# Shaping an antibody Fv against a DprA winged helix domain-containing protein

This site mixes charged side chains with small hydrophobic patches and exposed backbone, spread over helices and loops. A binder has to cover the nonpolar parts while giving each polar group it buries a partner in place of water. The target is a DprA winged helix domain-containing protein from the Terrabacteria group, and the binder is an antibody Fv.

Target sequence, possibly one domain of the protein: MYIMLTKCEFGWTEDEMKRVKEDWRAGVPIEETAAALERPALEVFLLIVDLCERGILKERKGSIYGDKAKCG

Starting design: VH: EVKLQQSGAELVKPGASVKLSCTASGFTLTHINIHWVKQRPGQGLEWIGRIFLYYGDIKYDPKFQGKATITVDMYSNIAYLRLTSLTSEDTAVYYCGRWSQAGIENLWGAGTTVTVSS VL: DIELTQSPSSVPVTLGESVSISCRSSTSLQYTPSYNLLYWFLQRPGQSPQLLIYYASNRASGVSDRFSGSGSGTDFTLRISRVEAGDFGVYYCLQDRGLPLTFGSGTKLEIK

Backbone model:
């Protein structure tokens, strides 16, 4: 039997979830959210998939890449 | 205990190079932004750059391009700052730091004093 | 580069007083409707900096509620209530809205 994602942490605090939801809705690239939360982008992506399946989040323009950029 | 331990003071001659170290204890550098900050005597803080090792993302202030090189040795869990072609303008304290908002500890090293004198 | 202008450059304060420190940015630091990318640090004499406030208004873990940050866009304020001896030093704002990251010039809080 192959079991996927055995090295991922699936626990999320309410504050972390709030940040991921807000960033997703605002168009922030998931790599930036991951860096800010000091979590792997894979774990952020998996949370987003779960929240989309629950109907809490919707697909967005730009997907994981988003449409925001920091100046510079 | 979670900390950033910086290497000791350096007295170096103009034109030389120096490599400063910042050792992480109690956490790994893989998913951490490590920043380097310069402070000249009696002056304010100046951002040099940062590294986020997981993506290999390194950013520098253009003023330090060619002067500073940031690297990480993930096996030893040490971040490095290399300064080249030293002049008196490089005499400063150099800090490594990590700061985030998500309840993760905000840490600064104690700083490494570099003195460039002839 | 995004310029941060702090005022005043120094302020003498008596223990127990309250004080406000200003940081003004040359451009908006708002990144999303939820947050502005501004930080406040304190550097006590002879010490490394310590984070006080992240995202303009959130206190870092372990920071006294005597410190509060406010503002958005280009104007930000750090308020220190009931100043204690450990509050003296230089306060810096930092922006992470644009590269390079830049610090303000600093505000020195001195005993009166």
């Amino acid at each position: 039997m192959y079991i996927m994602l055995t090295k991922c942490e699936f626990g999320w605090t309410e504050d972390e979830m709030k940040r991921v939801k807000e960033d997703w809705r605002a168009g922030v690239p998931i790599e930036e959210t991951a860096a800010a939360l000091e979590r792997p982008a894979l774990e952020v992506f998996l949370l987003i998939v779960d929240l989309c399946e629950r109907g809490i989040l919707k697909e967005r323009k730009g997907s994981i890449y988003g449409d925001k950029a920091k100046c510079g | 205990e979670v900390k950033l331990q910086q290497s000791g003071a350096e007295l170096v001659k103009p034109g030389a190079s120096v490599k400063l170290s910042c050792t992480a204890s109690g956490f790994t550098l893989t998913h951490i932004n490590i920043h380097w900050v310069k402070q000249r005597p009696g002056q304010g803080l100046e951002w040099i750059g940062r590294i986020f090792l997981y993506y290999g993302d390194i950013k520098y202030d253009p003023k330090f391009q060619g002067k500073a090189t940031i690297t990480v040795d993930m096996y030893s869990n040490i971040a490095y700052l290399r300064l080249t072609s030293l002049t008196s303008e490089d005499t400063a304290v150099y800090y490594c730091g990590r700061w985030s908002q998500a309840g993760i500890e905000n840490l600064w090293g104690a700083g490494t004093t570099v003195t460039v004198s002839s | 580069d995004i310029e941060l202008t702090q005022s005043p450059s120094s302020v003498p304060v008596t223990l127990g007083e309250s004080v406000s420190i200003s940081c003004r940015s040359s451009t908006s630091l708002q990144y999303t409707p939820s947050y502005n990318l501004l930080y406040w640090f304190l550097q006590r004499p002879g010490q490394s900096p310590q984070l006080l406030i992240y995202y303009a208004s959130n206190r870092a873990s372990g920071v006294s509620d005597r410190f509060s940050g406010s503002g958005s866009g280009t104007d930000f304020t750090l308020r220190i209530s009931r100043v204690e001896a450990g509050d003296f030093g230089v306060y810096y704002c930092l922006q992470d809205r644009g590269l390079p990251l830049t610090f303000g010039s600093g505000t020195k809080l001195e005993i009166k």

Numbering is sequential along each chain and follows no antibody scheme. Binder residues are marked heavy or light. Every structure here is predicted, and every outcome is inferred from those predictions without measurement.

In the starting model, the heavy chain meets the target between Glu31 and Ala41, with a salt bridge from heavy Arg98 to target Glu38. The light chain lies along the helix bearing target Arg19 and reaches the C-terminal loop, where light Asp96 pairs with target Lys70.

## Trial 1: heavy Y55R

Arginine replaces heavy Tyr55 in CDR-H2, which rests against target Glu31 and hydrogen-bonds to the backbone of target Ala41. The mutation is predicted to impair binding, so the starting design stays. No reliable pose emerges. A positive charge might seem to suit the glutamate, but it apparently cannot make up for the lost tyrosine.

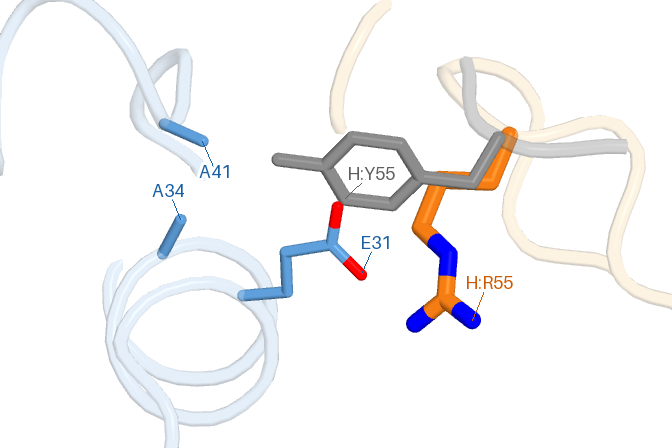
Heavy Y55R beside target Glu31, Ala34 and Ala41, with the old side chain gray, the new one orange and target residues blue. In every panel, a dashed line is a polar contact in that particular model; the text counts only contacts that most of the models share.

## Trial 2: heavy I104T

Heavy Ile104, in CDR-H3, has no consistent contact with the target. With threonine there, the design is far more likely to bind, by the model, and becomes the best design so far.

Heavy Thr104 hydrogen-bonds to target Glu38. Heavy Asn33 also gains hydrogen bonds to that glutamate, and heavy Ser100 bonds to the backbone of target Ala36. Meanwhile light Tyr35 loses its bonds to target Arg19 and Asp23, and light Tyr31 leaves target Lys70. Threonine keeps isoleucine's branching but adds a hydroxyl, which probably helps the heavy loops settle around the carboxylate.

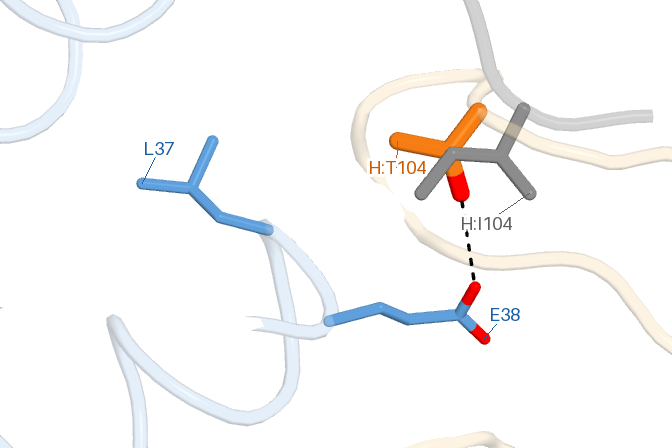
Heavy I104T with target Leu37 and Glu38.

## Trial 3: heavy F52P

Proline takes the place of heavy Phe52, the CDR-H2 residue covering target Ala35. This is expected to hurt badly and is not kept. The model cannot place the variant with confidence. Proline removes both the aromatic surface and a backbone NH, so lost packing and a distorted loop are each plausible.

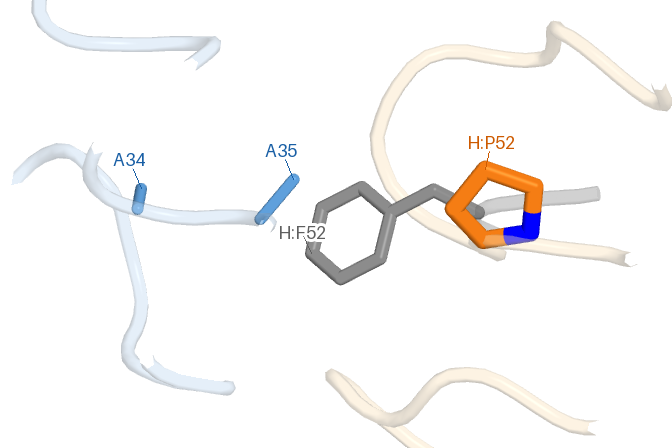
Heavy F52P near target Ala34 and Ala35.

## Trial 4: heavy H31A

In CDR-H1, heavy His31 leans on target Pro40. Trimming it to alanine is predicted to impair binding severely, and histidine stays. The resulting pose is uncertain, but a methyl group may be too short to cover the proline ring.

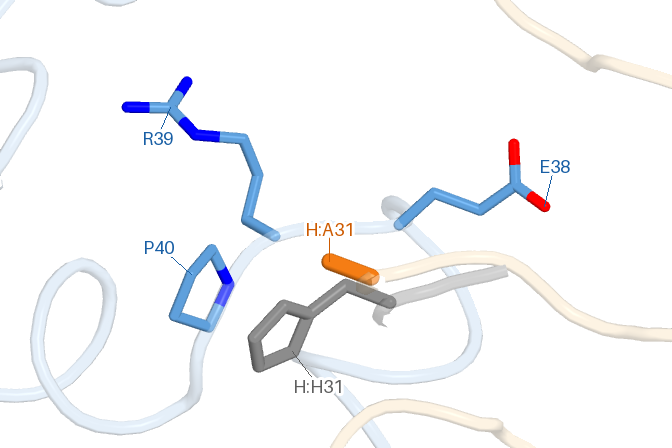
Heavy H31A facing target Glu38, Arg39 and Pro40.

## Trial 5: heavy Q101Y + light S34L

Tyrosine replaces heavy Gln101, which hydrogen-bonds to target Arg19 and touches target Ala36. Leucine replaces light Ser34 in CDR-L1, which bonds to target Glu22 through both backbone and side chain. By the model, the pair is far less likely to bind, and it is dropped. No dependable pose is found. Both mutations put bulkier groups at hydrogen-bonding positions, so either could be responsible.

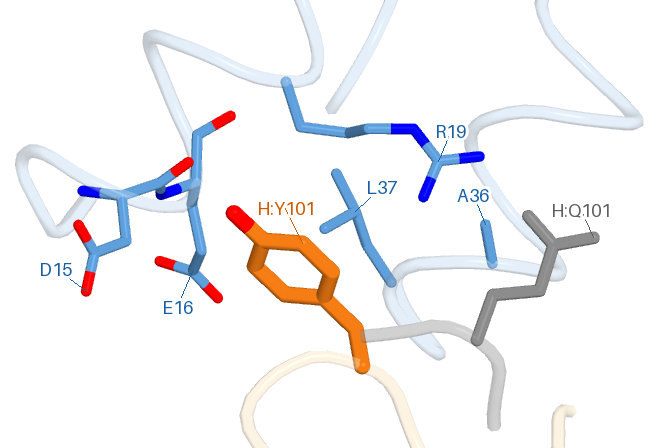
Heavy Q101Y laid onto the earlier design's pose, near target Arg19, Ala36 and Leu37.

## Trial 6: heavy Y55R + light P33H

Heavy Tyr55, now against target Glu31 and Ala41, again becomes arginine, while light Pro33, which touches target Glu22, becomes histidine. Together they are expected to hurt greatly, and neither is kept. The new contacts cannot be read reliably. Arginine was already unfavorable alone; losing the proline may also loosen CDR-L1, though this trial does not isolate that effect.

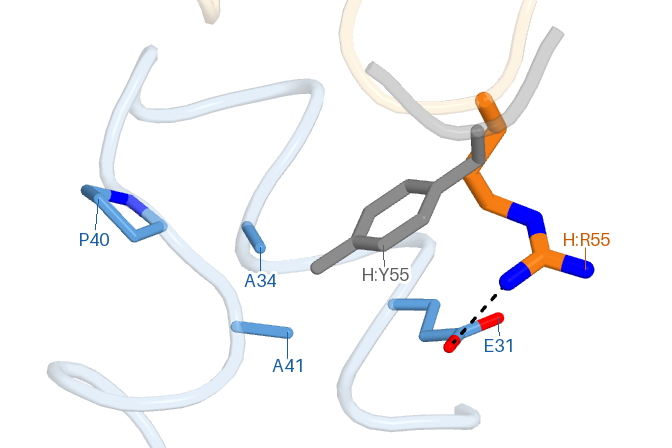
Heavy Y55R among target Glu31, Ala34, Pro40 and Ala41.

## Trial 7: heavy H31L + light S34G

This trial puts leucine at heavy His31, beside target Pro40, and glycine at light Ser34, the partner of target Glu22. The combination is predicted to impair binding sharply and is set aside. The model settles on no clear arrangement. Glycine removes a hydroxyl and adds flexibility, while leucine removes a polar ring, and their effects cannot be separated.

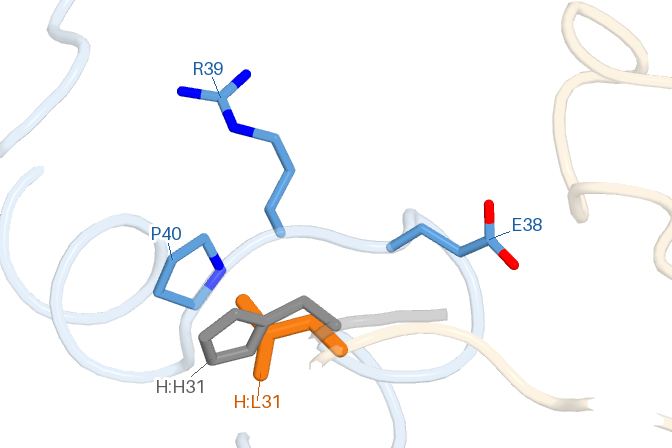
Heavy H31L overlaid on the earlier design's pose, with target Glu38, Arg39 and Pro40.

## Trial 8: light S34R

Light Ser34 alone changes, trading the hydroxyl that bonds to target Glu22 for arginine's positive charge. The model rates this variant far less likely to bind, so serine remains. A salt bridge looks possible on paper, yet no trustworthy pose results. The close approach of the loop backbone to the glutamate may leave little room for a long side chain.

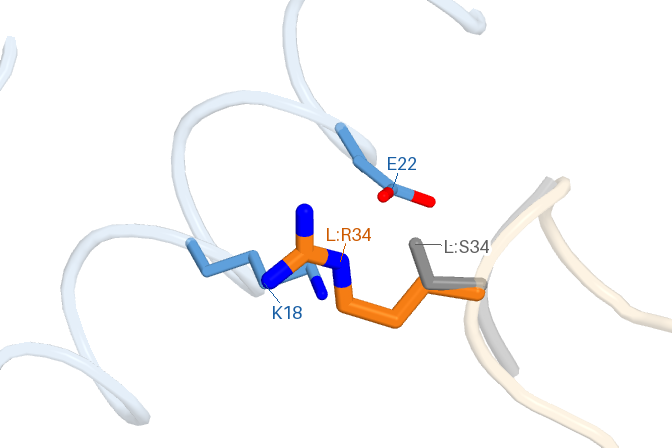
Light S34R placed on the earlier design's pose, beside target Lys18 and Glu22.

## Trial 9: light S34W + light Y35F

Tryptophan replaces light Ser34 at target Glu22. Phenylalanine replaces light Tyr35, which lies across target Lys18, Arg19 and Glu22 and bonds to the arginine's backbone. These mutations are expected to hurt substantially and are discarded. The complex is too uncertain to interpret, although the loss of either hydroxyl, or the bulk of the indole, could be the cause.

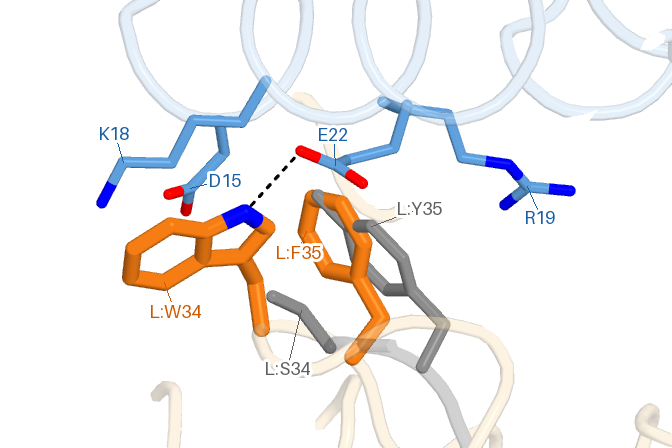
Light S34W + light Y35F with target Asp15, Lys18, Arg19 and Glu22.

## Trial 10: heavy S100Y

Heavy Ser100, in CDR-H3, hydrogen-bonds to the backbone of target Ala36 and sits against target Glu38. Tyrosine here is predicted to impair binding greatly and is not adopted. The variant has no well-defined pose. Its hydroxyl lies much farther from the main chain than serine's, probably too far to make the same bond.

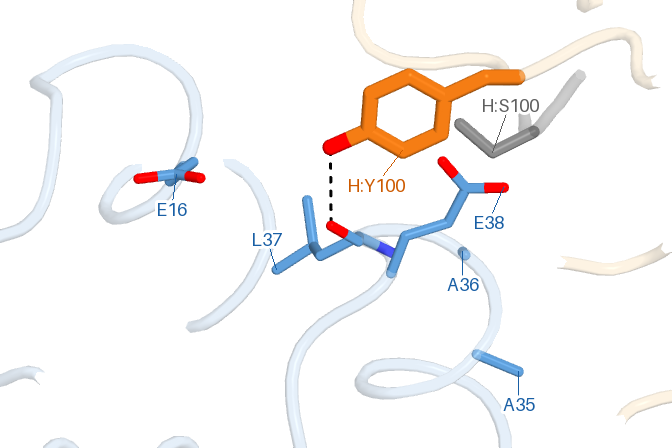
Heavy S100Y near target Ala35, Ala36, Leu37 and Glu38.

## Trial 11: heavy Y55I + light Y35H

Heavy Tyr55, against target Glu31 and Ala41, becomes isoleucine, and light Tyr35, across target Lys18, Arg19 and Glu22, becomes histidine. By the model, the variant is about as likely to bind as the best design so far, which stays in place.

Heavy Ile55 only grazes target Glu31. Light His35 keeps the tyrosine's packing partners and hydrogen-bonds to target Glu22. Elsewhere, heavy His31 reaches target Arg39, heavy Phe52 reaches target Ala34, and light Thr32 meets target Asp23. Gains may offset losses, or both mutations may be nearly neutral.

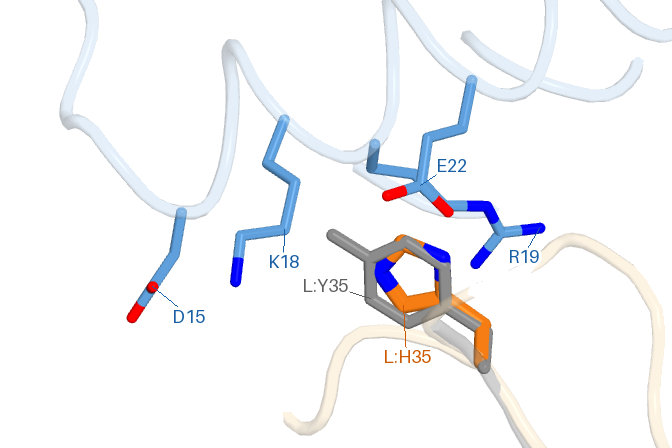
Light Y35H alongside target Asp15, Lys18, Arg19 and Glu22.

## Trial 12: heavy F52L + heavy S100H

Leucine replaces heavy Phe52 over target Ala35, and histidine replaces heavy Ser100 next to target Ala36 and Glu38. The pair is expected to hurt severely and goes no further. No pose is convincing. Crowding at heavy position 100 would agree with trial 10, but losing the phenyl ring may contribute.

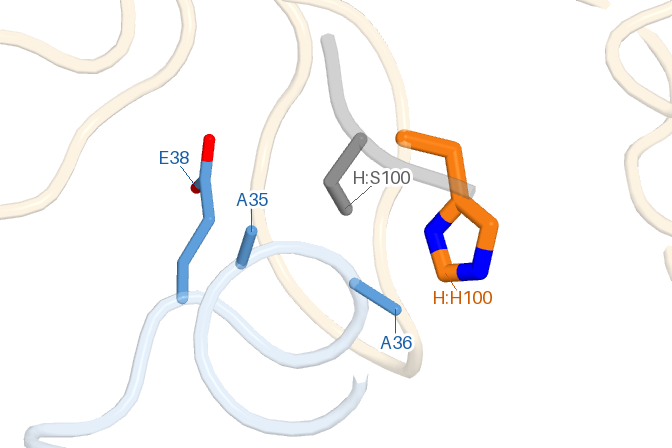
Heavy S100H superimposed on the earlier design's pose, with target Ala35, Ala36 and Glu38.

## Trial 13: heavy L53T

Heavy Leu53, in CDR-H2, makes no lasting contact with the target. Changing it to threonine is predicted to improve binding, and the mutation joins heavy I104T in the best design so far.

Threonine has no steady contact either, but nearby residues gain some. Heavy His31 bonds to the backbone of target Glu38, heavy Phe52 extends to target Ala34, and heavy Tyr54 meets target Pro40. The benefit is probably indirect, through the way the loops sit.

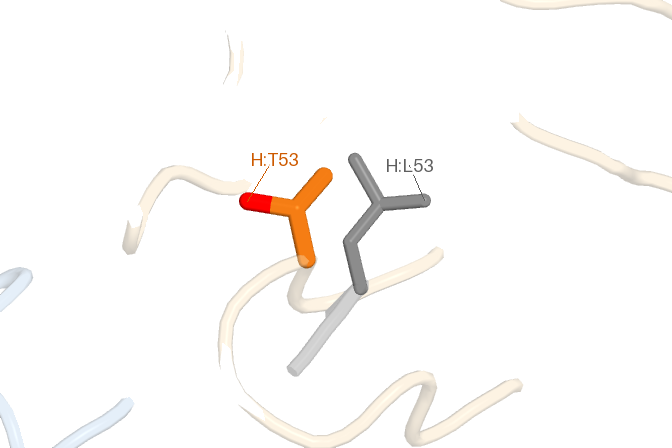
Heavy L53T, with no target residue close enough to draw.

## Trial 14: heavy H31N + heavy E105G

Asparagine replaces heavy His31, which touches target Pro40 and bonds to the backbone of target Glu38. Glycine replaces heavy Glu105, a CDR-H3 residue without a stable target contact. The pair is expected to help, and both mutations are carried forward.

Heavy Asn31 keeps the proline contact but lacks the hydrogen bond, and heavy Gly105 gains no contact, so the contacts do not explain the result. Removing a negative charge from the loop that binds target Glu38 might matter, but neither mutation is tested alone.

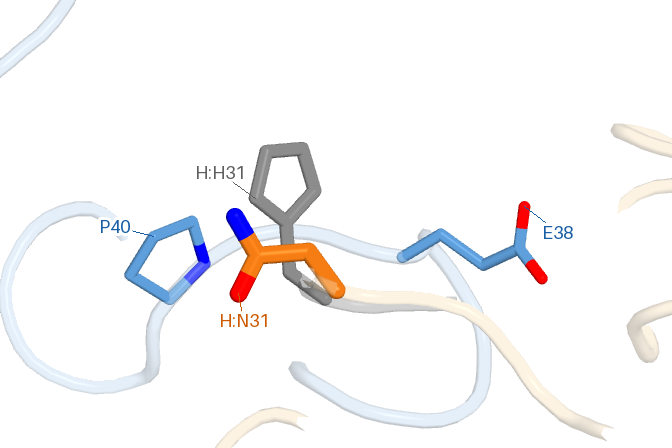
Heavy H31N next to target Glu38 and Pro40.

## Trial 15: heavy S100Y + light G98S

Heavy Ser100, still bonded to the backbone of target Ala36, becomes tyrosine. Light Gly98 in CDR-L3, which just brushes target Lys70 and Cys71, becomes serine. The result is far less likely to bind, by the model, and is not retained.

Heavy Tyr100 touches target Glu38 but loses the backbone bond. Heavy Gln101 and Ala102 lose interactions with target Ala36, and heavy Asn33 loses its side-chain bond to target Glu38. Light Ser98 only skims target Lys70, and CDR-L1 gains some packing. Together with trial 10, this suggests that tyrosine disrupts the heavy chain's polar network.

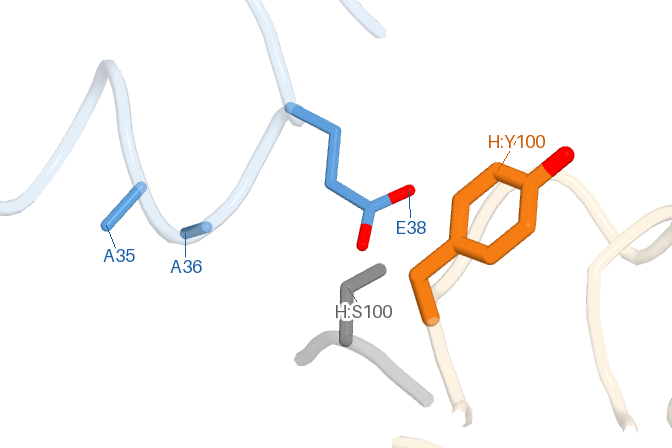
Heavy S100Y with target Ala35, Ala36 and Glu38.

## Trial 16: heavy N31Y + light S34E

Tyrosine replaces heavy Asn31 at target Pro40, and glutamate replaces light Ser34, which now hydrogen-bonds to target Lys18 as well as Glu22. The pair is predicted to impair binding strongly, leaving the best design so far unchanged.

Heavy Tyr31 still touches the proline. Light Glu34 forms a salt bridge with target Lys18 but lies close to the like charge of target Glu22. Neighboring light residues lose packing, light Asp96 loses its backbone bond to target Lys70, and heavy Lys59 approaches that lysine. Repulsion is a plausible cause, though the tyrosine may share the blame.

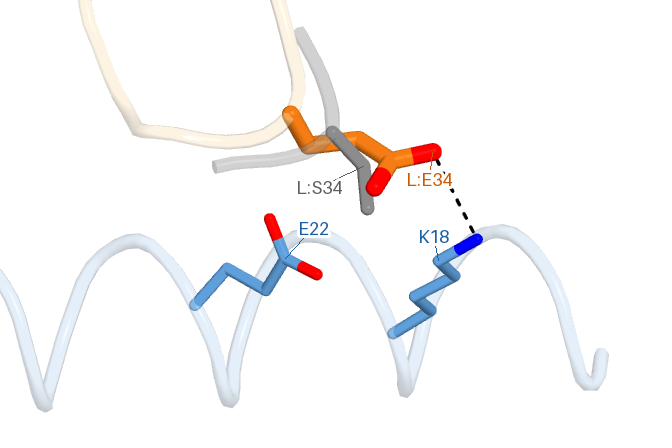
Light S34E beside target Lys18 and Glu22.

## The design with heavy H31N + L53T + I104T + E105G

The best design overall comes from trial 14 and keeps the starting light chain. By the model, it is far more likely to bind than the starting design, and its interface is predicted with confidence.

Final design: VH: EVKLQQSGAELVKPGASVKLSCTASGFTLTNINIHWVKQRPGQGLEWIGRIFTYYGDIKYDPKFQGKATITVDMYSNIAYLRLTSLTSEDTAVYYCGRWSQAGTGNLWGAGTTVTVSS VL: DIELTQSPSSVPVTLGESVSISCRSSTSLQYTPSYNLLYWFLQRPGQSPQLLIYYASNRASGVSDRFSGSGSGTDFTLRISRVEAGDFGVYYCLQDRGLPLTFGSGTKLEIK

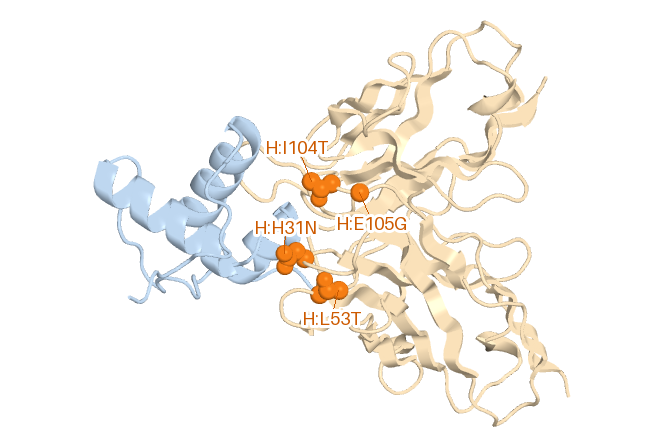
The whole final complex, with the target pale blue, the binder pale orange and side chains that differ from the start as orange spheres.

## What this target wants from a binder

The predictions favor a compact polar network around target Glu38: a positive charge at heavy Arg98, short hydrogen-bond donors at heavy Asn33 and Thr104, and a small heavy Ser100 reaching the backbone of target Ala36. Aromatic heavy Phe52, Tyr54 and Tyr55 cover the nearby alanines and proline, assisted by histidine or asparagine at heavy position 31. Threonine at heavy position 53 appears to support this packing indirectly.

On the light chain, they favor a small hydroxyl at Ser34 and a polar ring at position 35, facing target Lys18, Arg19 and Glu22. Light Tyr31, Asp96 and Leu99 hold the target's C-terminal loop in the model, though no trial varies them.

The predictions argue against bulk at heavy position 100, proline at heavy 52, alanine at heavy 31 and replacing light Ser34. They also discourage adding a charge simply because its opposite lies nearby: arginine at either heavy 55 or light 34 is expected to hurt, despite the neighboring target glutamate.